# Reading a minibinder interface on a DUF6984 protein

The surface covered by this binder combined a stretch of β-strands with the loops beside them. It offered exposed aromatic and aliphatic side chains, interspersed with acidic ones. The target was a DUF6984 domain-containing protein from Burkholderiaceae, possibly represented by a single domain, and the binder was a 65-residue miniprotein with three helices. Every structure and outcome here came from computation, with no binding measured.

Target sequence: MIQILAEERKKLLRRMGELGNFPSIKLVLDENLIVEDLNDGGMGSFKIILPLEYQGKNTGQSAIDVVSEDVDGVMLIASLFLNERGFPCEVDIWKVDFSTLVRLPTTWELANFPRFPGSGTGENSC

Starting binder sequence: MSEEEKEKLLEIMEEEFKKNKFSKEEQEEIIDLYERYLKKRKNPTFGQGYKALMLIVNYVKKKRQ

Structure prediction before any mutation:
């Protein structure tokens, strides 16, 4: 579905730009952006259809991941994808149980996961 | 992610199964969700895979009654 960027999606993008220091997001959010829903089983992922001057190939790498919770208590992870020119082009939303999104939350924070014990050099105590 | 890294994540998954005493059904759910994550997220790094695995483990743990 092609549609205008809804306020809750705009808030998510703005939050990701703040947390990851992506000033390109603020620049494009001053526009009336068009988005296209992705066929991901209703989890809410979308592609951003940028003005021609900002368009570029999707890098395929997540620039930042943020977490929240759906109203059913299931965790949501949103991942921002930038194109080769550094502009936002896709937001992937993963609901951990793969069920359909009930309501996109308005608050998002950086993921704070337990780190793999060996990821820090010199960390091994055993 | 390399095959060695994929093998390491499977080892970590098995350790979590033992640590948390997940039932067979819970183990199967974790495996299924993790495999679906790998298909959804193209070419995750080891760190991304680990984070996802632990999120899935914690989800199943919290859902346990």
């Amino acid at each position: 579905m092609i549609q205008i960027l809804a306020e809750e999606r705009k808030k998510l993008l703005r939050r990701m730009g703040e947390l990851g220091n992506f000033p390109s997001i603020k620049l494009v959010l001053d526009e009336n952006l068009i988005v296209e829903d992705l066929n991901d089983g209703g989890m809410g992922s979308f592609k951003i259809i940028l003005p021609l001057e900002y368009q570029g190939k999707n890098t395929g790498q997540s620039a930042i991941d943020v977490v929240s919770e759906d109203v059913d208590g299931v965790m949501l992870i949103a991942s921002l994808f930038l194109n080769e020119r550094g502009f936002p082009c896709e937001v992937d939303i993963w609901k951990v149980d793969f069920s359909t999104l009930v309501r996109l939350p308005t608050t998002w924070e950086l993921a704070n996961f337990p780190r793999f014990p060996g990821s820090g050099t010199g960390e091994n105590s055993c | 992610m390399s095959e060695e890294e994929k093998e390491k994540l499977l080892e970590i998954m098995e350790e979590e199964f033992k640590k948390n005493k997940f039932s067979k059904e819970e183990q199967e759910e974790i495996i299924d969700l993790y495999e679906r994550y790998l298909k959804k997220r193209k070419n995750p790094t080891f760190g991304q895979g680990y984070k996802a695995l632990m999120l899935i483990v914690n989800y199943v743990k919290k859902k346990r009654q």

At the start, the binder's Tyr37, Ala52, Leu55 and Ile56 gathered around target Trp94, while its Lys40 formed salt bridges with target Asp40 and Asp92. Helices 1 and 3 reached the target loop carrying Phe113 and Phe116. Each variant was built on the best design so far, the current lead, and compared with it.

## Histidine in place of Arg36

Histidine in place of Arg36, in binder helix 2, was expected to reduce affinity sharply. The arginine had rested against target Phe98, and the variant could not be placed reliably on the target. Arginine has a long, flexible stem that can lie along an aromatic ring, a fit that the shorter, stiffer histidine may have been unable to copy. The starting design remained the current lead.

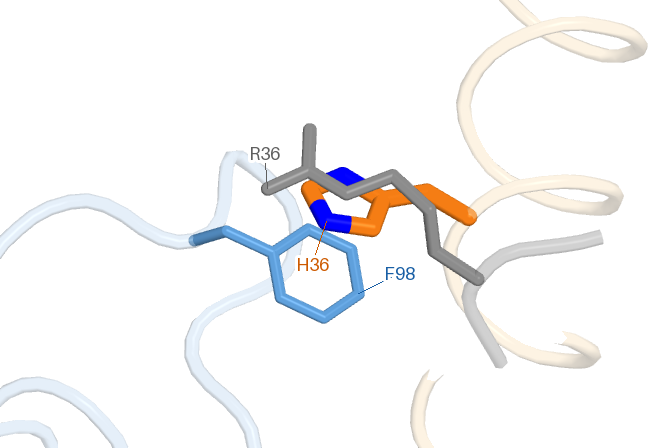
Histidine in place of Arg36 near target Phe98, with the old side chain gray, the new one orange and target residues blue. Dashes in these pictures mark polar contacts in a single prediction; the discussion ignores those that don't recur across predictions.

## Methionine in place of Ala52

With methionine in place of Ala52, in helix 3, a large drop in affinity was predicted. The alanine's methyl group had touched target Trp94, whereas the variant yielded no dependable bound arrangement. The helix probably sat too close to the tryptophan to admit a longer side chain. Alanine stayed.

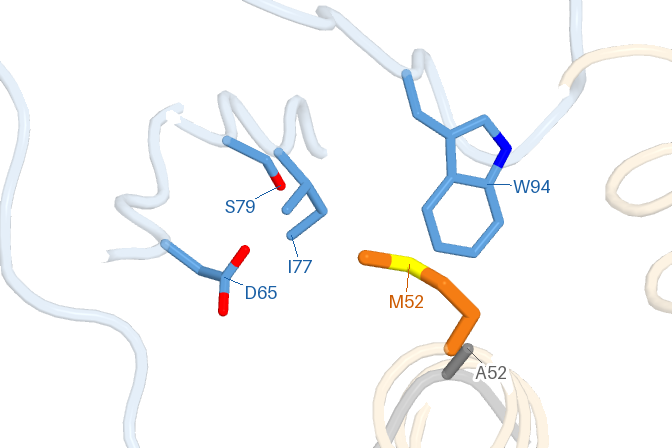
Methionine in place of Ala52, with target Asp65, Ile77, Ser79 and Trp94.

## Histidine in place of Tyr59

Histidine in place of Tyr59, further along helix 3, was expected to enhance affinity. The tyrosine had contacted target Val96 and Asp97, and histidine kept both while adding Val74. Nearby, target Phe98 lost binder Leu33 but gained Tyr37. A smaller, polar ring may have settled more easily between the valines and the aspartate. This variant became the current lead.

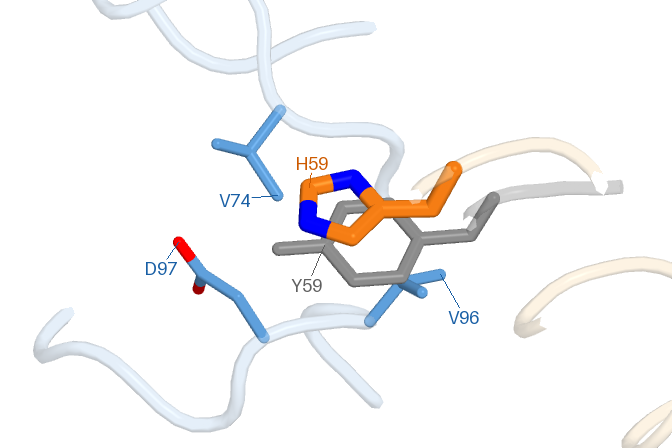
Histidine in place of Tyr59, with target Val74, Val96 and Asp97.

## Phenylalanine in place of Arg41

Predicted affinity hardly moved with phenylalanine in place of Arg41, in the loop after helix 2. Arginine had made a hydrogen bond to target Ser79 and a salt bridge with Asp92; phenylalanine instead leaned on Trp94 and Pro117. The binder shifted, bringing its Gln48 to target Arg115 and Pro117 but costing its Lys40 the salt bridges and a hydrogen bond to the backbone of target Ile93. The gains and losses apparently balanced, and Arg41 was retained.

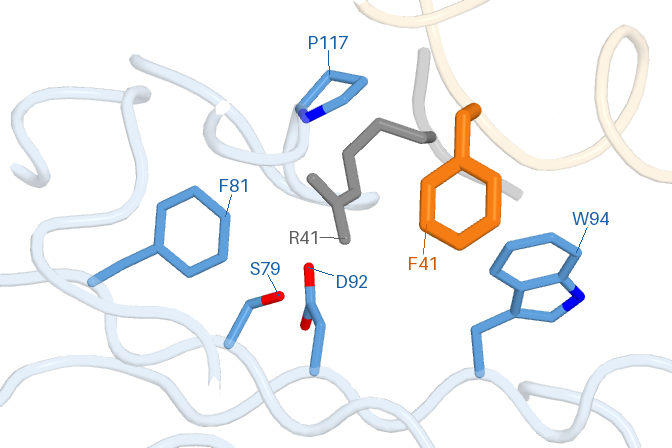
Phenylalanine in place of Arg41, with target Ser79, Asp92, Trp94 and Pro117.

## Arginine in place of Lys40

Arginine in place of Lys40, in helix 2, was expected to leave affinity much as it was. Like lysine, it paired with target Asp40 and Asp92, hydrogen-bonded to Ser45 and the Ile93 backbone, and lay against Met43 and Trp94. It lost contact with Phe98, and some neighboring contacts rearranged. Either long, positive side chain seemed able to serve this acidic site. The current lead kept its lysine.

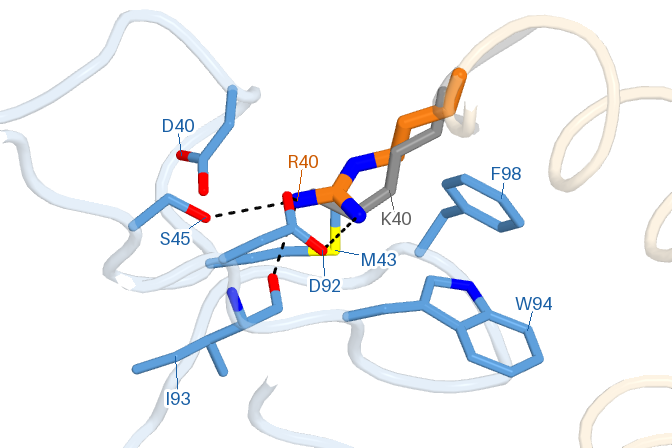
Arginine in place of Lys40, with target Asp40, Met43, Ser45, Asp92, Ile93, Trp94 and Phe98.

## Glutamine in place of Leu33

Glutamine in place of Leu33, in helix 2, was expected to reduce affinity greatly. Leucine had touched target Asp97, while glutamine touched Phe98 instead. Binder His59 also lost target Val74, although Arg41 gained Phe81. These exchanges hardly account for so large an effect, but a polar amide may have been a poor substitute for a hydrocarbon at the interface. The mutation was dropped.

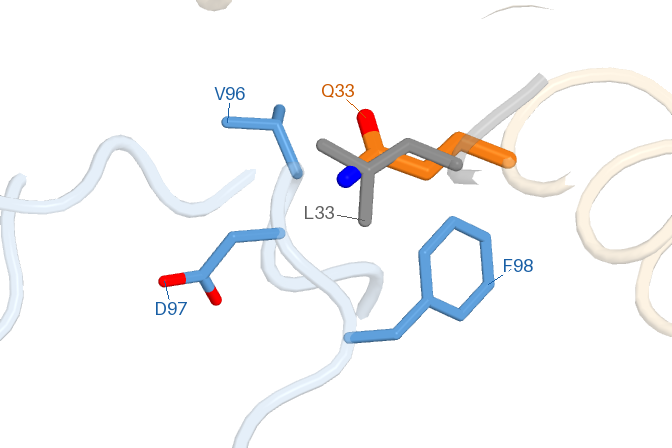
Glutamine in place of Leu33, with target Val96, Asp97 and Phe98.

## Phenylalanine in place of Leu33

A reduction in affinity was predicted for phenylalanine in place of Leu33, though a milder one than for glutamine. The ring kept the contact with target Asp97 and added Phe98, so lost contacts were not the explanation. Perhaps it preserved leucine's nonpolar character but fitted the space less well. Leucine stayed.

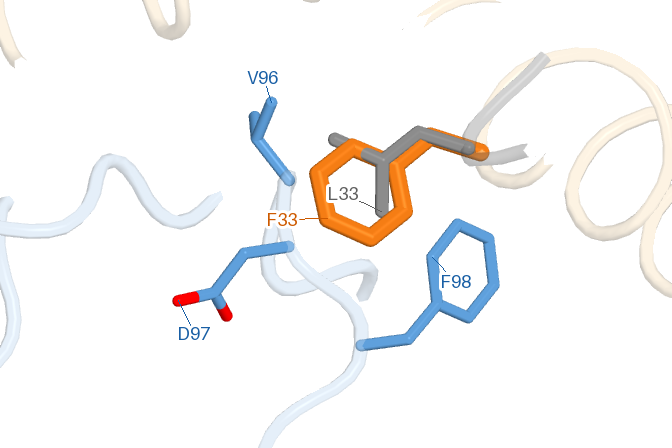
Phenylalanine in place of Leu33, with target Val96, Asp97 and Phe98.

## Proline in place of Leu33

Proline in place of Leu33 was expected to reduce affinity severely. Where leucine had met target Asp97, there was no trustworthy complex to inspect. Proline lacks the backbone NH needed for helical hydrogen bonding, so it may have distorted helix 2, which carried several interface residues. The current lead was unchanged.

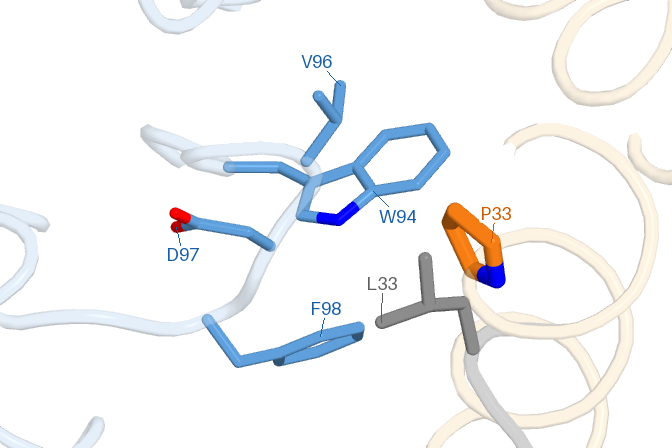
Proline in place of Leu33, with target Trp94, Val96, Asp97 and Phe98.

## Tyrosine in place of Phe46

With tyrosine in place of Phe46, early in helix 3, affinity was expected to rise. Phenylalanine had touched only target Phe116, whereas tyrosine also reached Arg115 and Pro117. Binder Glu4 and Glu5 now met Phe116 too, and Arg41 gained a hydrogen bond to target Ser62. In exchange, binder Tyr37 lost target Phe98 and Leu55 lost Phe113. A ring with a polar tip may have suited this loop, although no hydrogen bond from the hydroxyl appeared. The variant took over as the current lead.

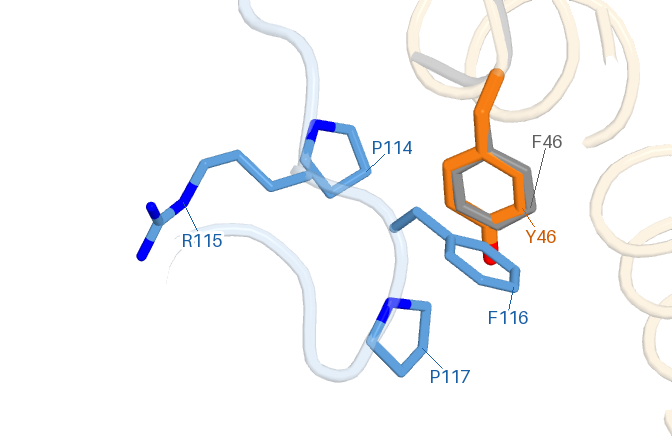
Tyrosine in place of Phe46, with the old binder laid onto the new pose beside target Pro114, Arg115, Phe116 and Pro117.

## Tyrosine in place of Lys8 and Lys51, histidine in place of Tyr50

Together, tyrosine in place of Lys8, histidine in place of Tyr50 and tyrosine in place of Lys51 were expected to enhance affinity. In helix 1, Tyr8 kept the lysine's contact with target Phe116 and added Pro117, which binder Tyr46 gave up. In helix 3, His50 touched target Pro114 as its predecessor had. Tyr51 spread across target Ile77, Ala111, Asn112 and Phe113, where lysine had reached only Phe113.

Broad rings plausibly covered these largely nonpolar patches better than lysines did, but no single mutation could be credited. All three passed into the current lead.

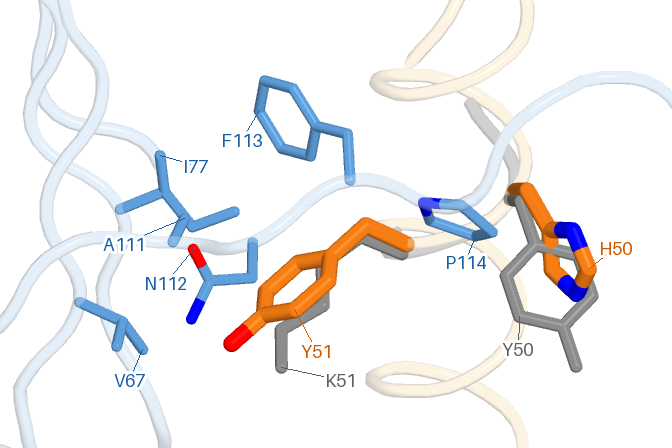
Tyrosine in place of Lys51 and histidine in place of Tyr50, with target Ile77, Ala111, Asn112, Phe113 and Pro114.

## Phenylalanine in place of Gln48

Phenylalanine in place of Gln48, in helix 3, was expected to reduce affinity. Glutamine had hydrogen-bonded to target Ser62 and Asp65 while touching Phe113. The ring lay against Asp65, Ile77 and Phe113 but could make neither bond, and binder Leu55 lost target Trp94. Covering an aspartate without offering it a polar partner was probably costly. Gln48 was kept.

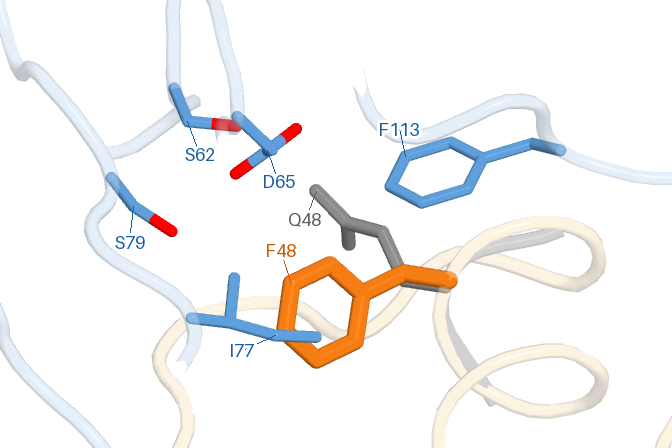
Phenylalanine in place of Gln48, with target Ser62, Asp65, Ile77 and Phe113.

## Methionine in place of Arg36

No appreciable change in affinity was expected from methionine in place of Arg36. Methionine preserved the contact with target Phe98, although binder Leu33 lost its own. Set beside the earlier histidine result, this suggested that length and flexibility mattered more here than charge. Arginine remained in the current lead.

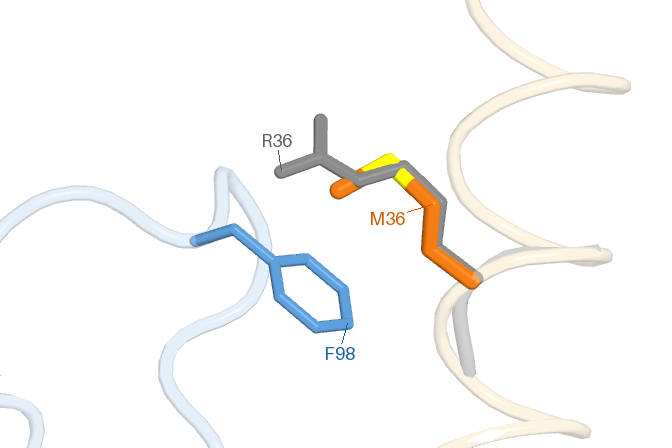
Methionine in place of Arg36, with target Phe98.

## Leucine in place of Ala52

Leucine in place of Ala52 brought a steep fall in predicted affinity. It still touched target Trp94, but binder Leu55 no longer did, and Lys40 lost both target Phe98 and its hydrogen bond to the Ile93 backbone. As with methionine, the extra bulk seemed to prevent a close approach, here at the expense of neighboring contacts. The mutation was discarded.

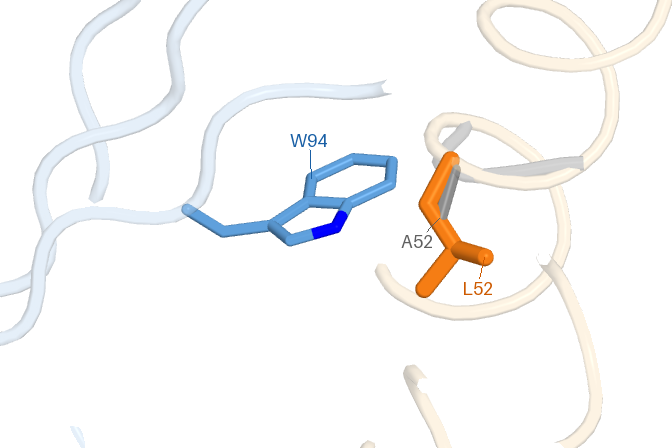
Leucine in place of Ala52, with target Trp94.

## Proline in place of Glu4, isoleucine in place of Glu5, phenylalanine in place of Tyr46

The combination of proline in place of Glu4, isoleucine in place of Glu5 and phenylalanine in place of Tyr46 was expected to reduce affinity. Both helix 1 glutamates had touched target Phe116; Ile5 still did, but Pro4 made no lasting contact. Phe46 kept target Arg115 and Phe116, while binder Gln48 lost its hydrogen bond to target Ser62. The result agreed with the earlier preference for tyrosine at position 46, though the helix 1 mutations could equally have contributed. None was carried forward.

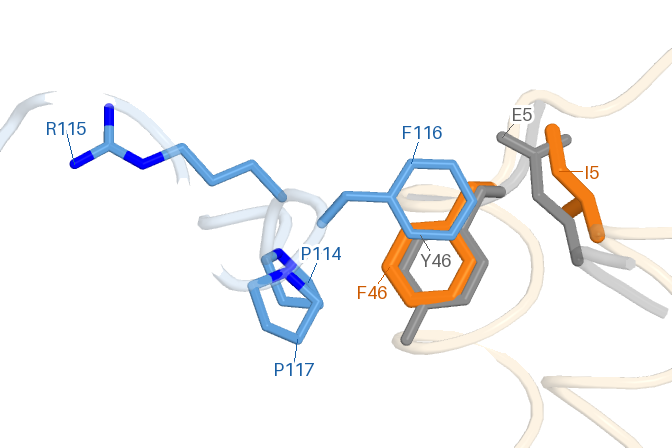
Phenylalanine in place of Tyr46 and isoleucine in place of Glu5, with target Pro114, Arg115, Phe116 and Pro117.

## Phenylalanine in place of Arg41, arginine in place of Tyr46, glutamine in place of Lys62

A variant with phenylalanine in place of Arg41, arginine in place of Tyr46 and glutamine in place of Lys62 was expected to reduce affinity markedly. Phe41 traded the hydrogen bond to target Ser79 for contacts with Trp94, Phe116 and Pro117. Arg46 let go of target Arg115 and Phe116, and Gln62, late in helix 3, lost the lysine's hydrogen bond to the target Gly73 backbone.

The binder shifted again: its Gln48 gained target Pro117, but Glu4, Glu5 and Tyr8 all left Phe116. Phe41 alone had been neutral in an earlier lead, which cast suspicion on the other mutations or the combination without settling the matter. The current lead stood.

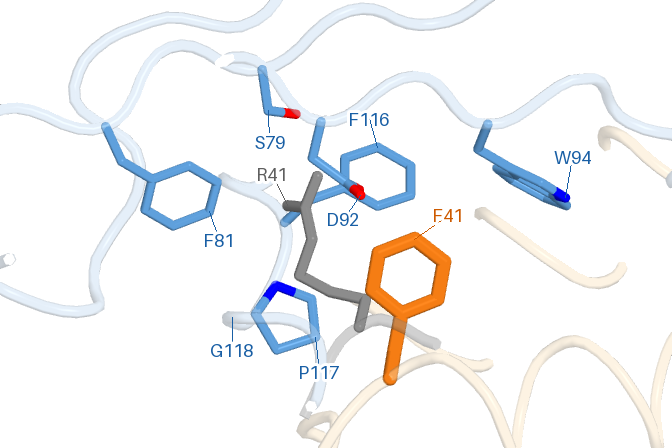
Phenylalanine in place of Arg41, with target Ser79, Trp94, Phe116 and Pro117.

## Tryptophan in place of Tyr51

Tryptophan in place of Tyr51 was expected to reduce affinity by a wide margin. It kept target Ile77, Ala111 and Phe113, and exchanged Asn112 for Val67. That modest difference did not explain the size of the loss, although the wider ring system may have fitted awkwardly between strand and loop. Tyrosine stayed.

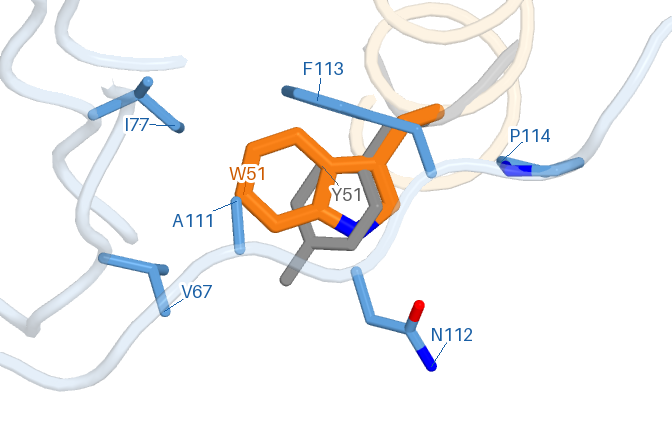
Tryptophan in place of Tyr51, with target Val67, Ile77, Ala111, Asn112 and Phe113.

## What this target wants from a binder

The best design overall carried Tyr8, Tyr46, His50, Tyr51 and His59. Its interface was modelled with confidence, and its predicted affinity was far above that of the starting design.

Final binder sequence: MSEEEKEYLLEIMEEEFKKNKFSKEEQEEIIDLYERYLKKRKNPTYGQGHYALMLIVNHVKKKRQ

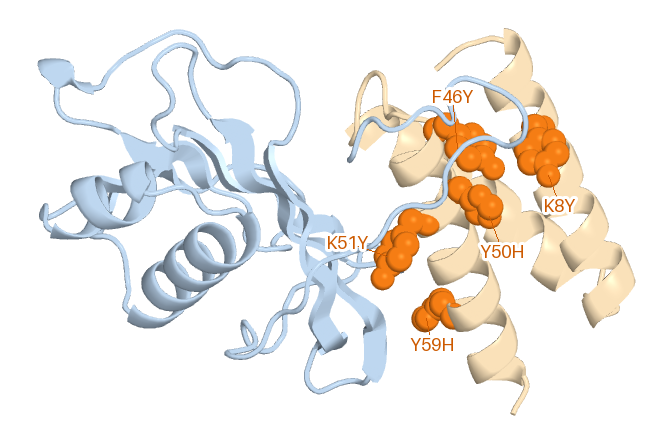
The final complex, with the target pale blue, the binder pale orange and side chains that differ from the start as orange spheres.

Around target Trp94, the predictions favored a very small side chain at binder position 52, with Tyr37, Leu55 and Ile56, which were never varied, completing the nonpolar cluster. Beside target Asp97 and Phe98, they favored leucine at 33 and a long, flexible side chain at 36. Histidine suited position 59, next to target Val74 and Val96.

The polar sites called for lysine or arginine at binder position 40, facing target Asp40 and Asp92, and a hydrogen-bonding residue such as glutamine at 48, facing Ser62 and Asp65. Along the target loop from Ala111 to Pro117, the predictions favored tyrosine at binder position 46 and, as a group, Tyr8, His50 and Tyr51.

They argued against bulk at 52, histidine at 36, glutamine, phenylalanine or proline at 33, phenylalanine at 48 and tryptophan at 51. Larger side chains often touched as much of the target or more, yet predicted affinity seemed to depend more on fitting the available space and preserving the neighbors' contacts.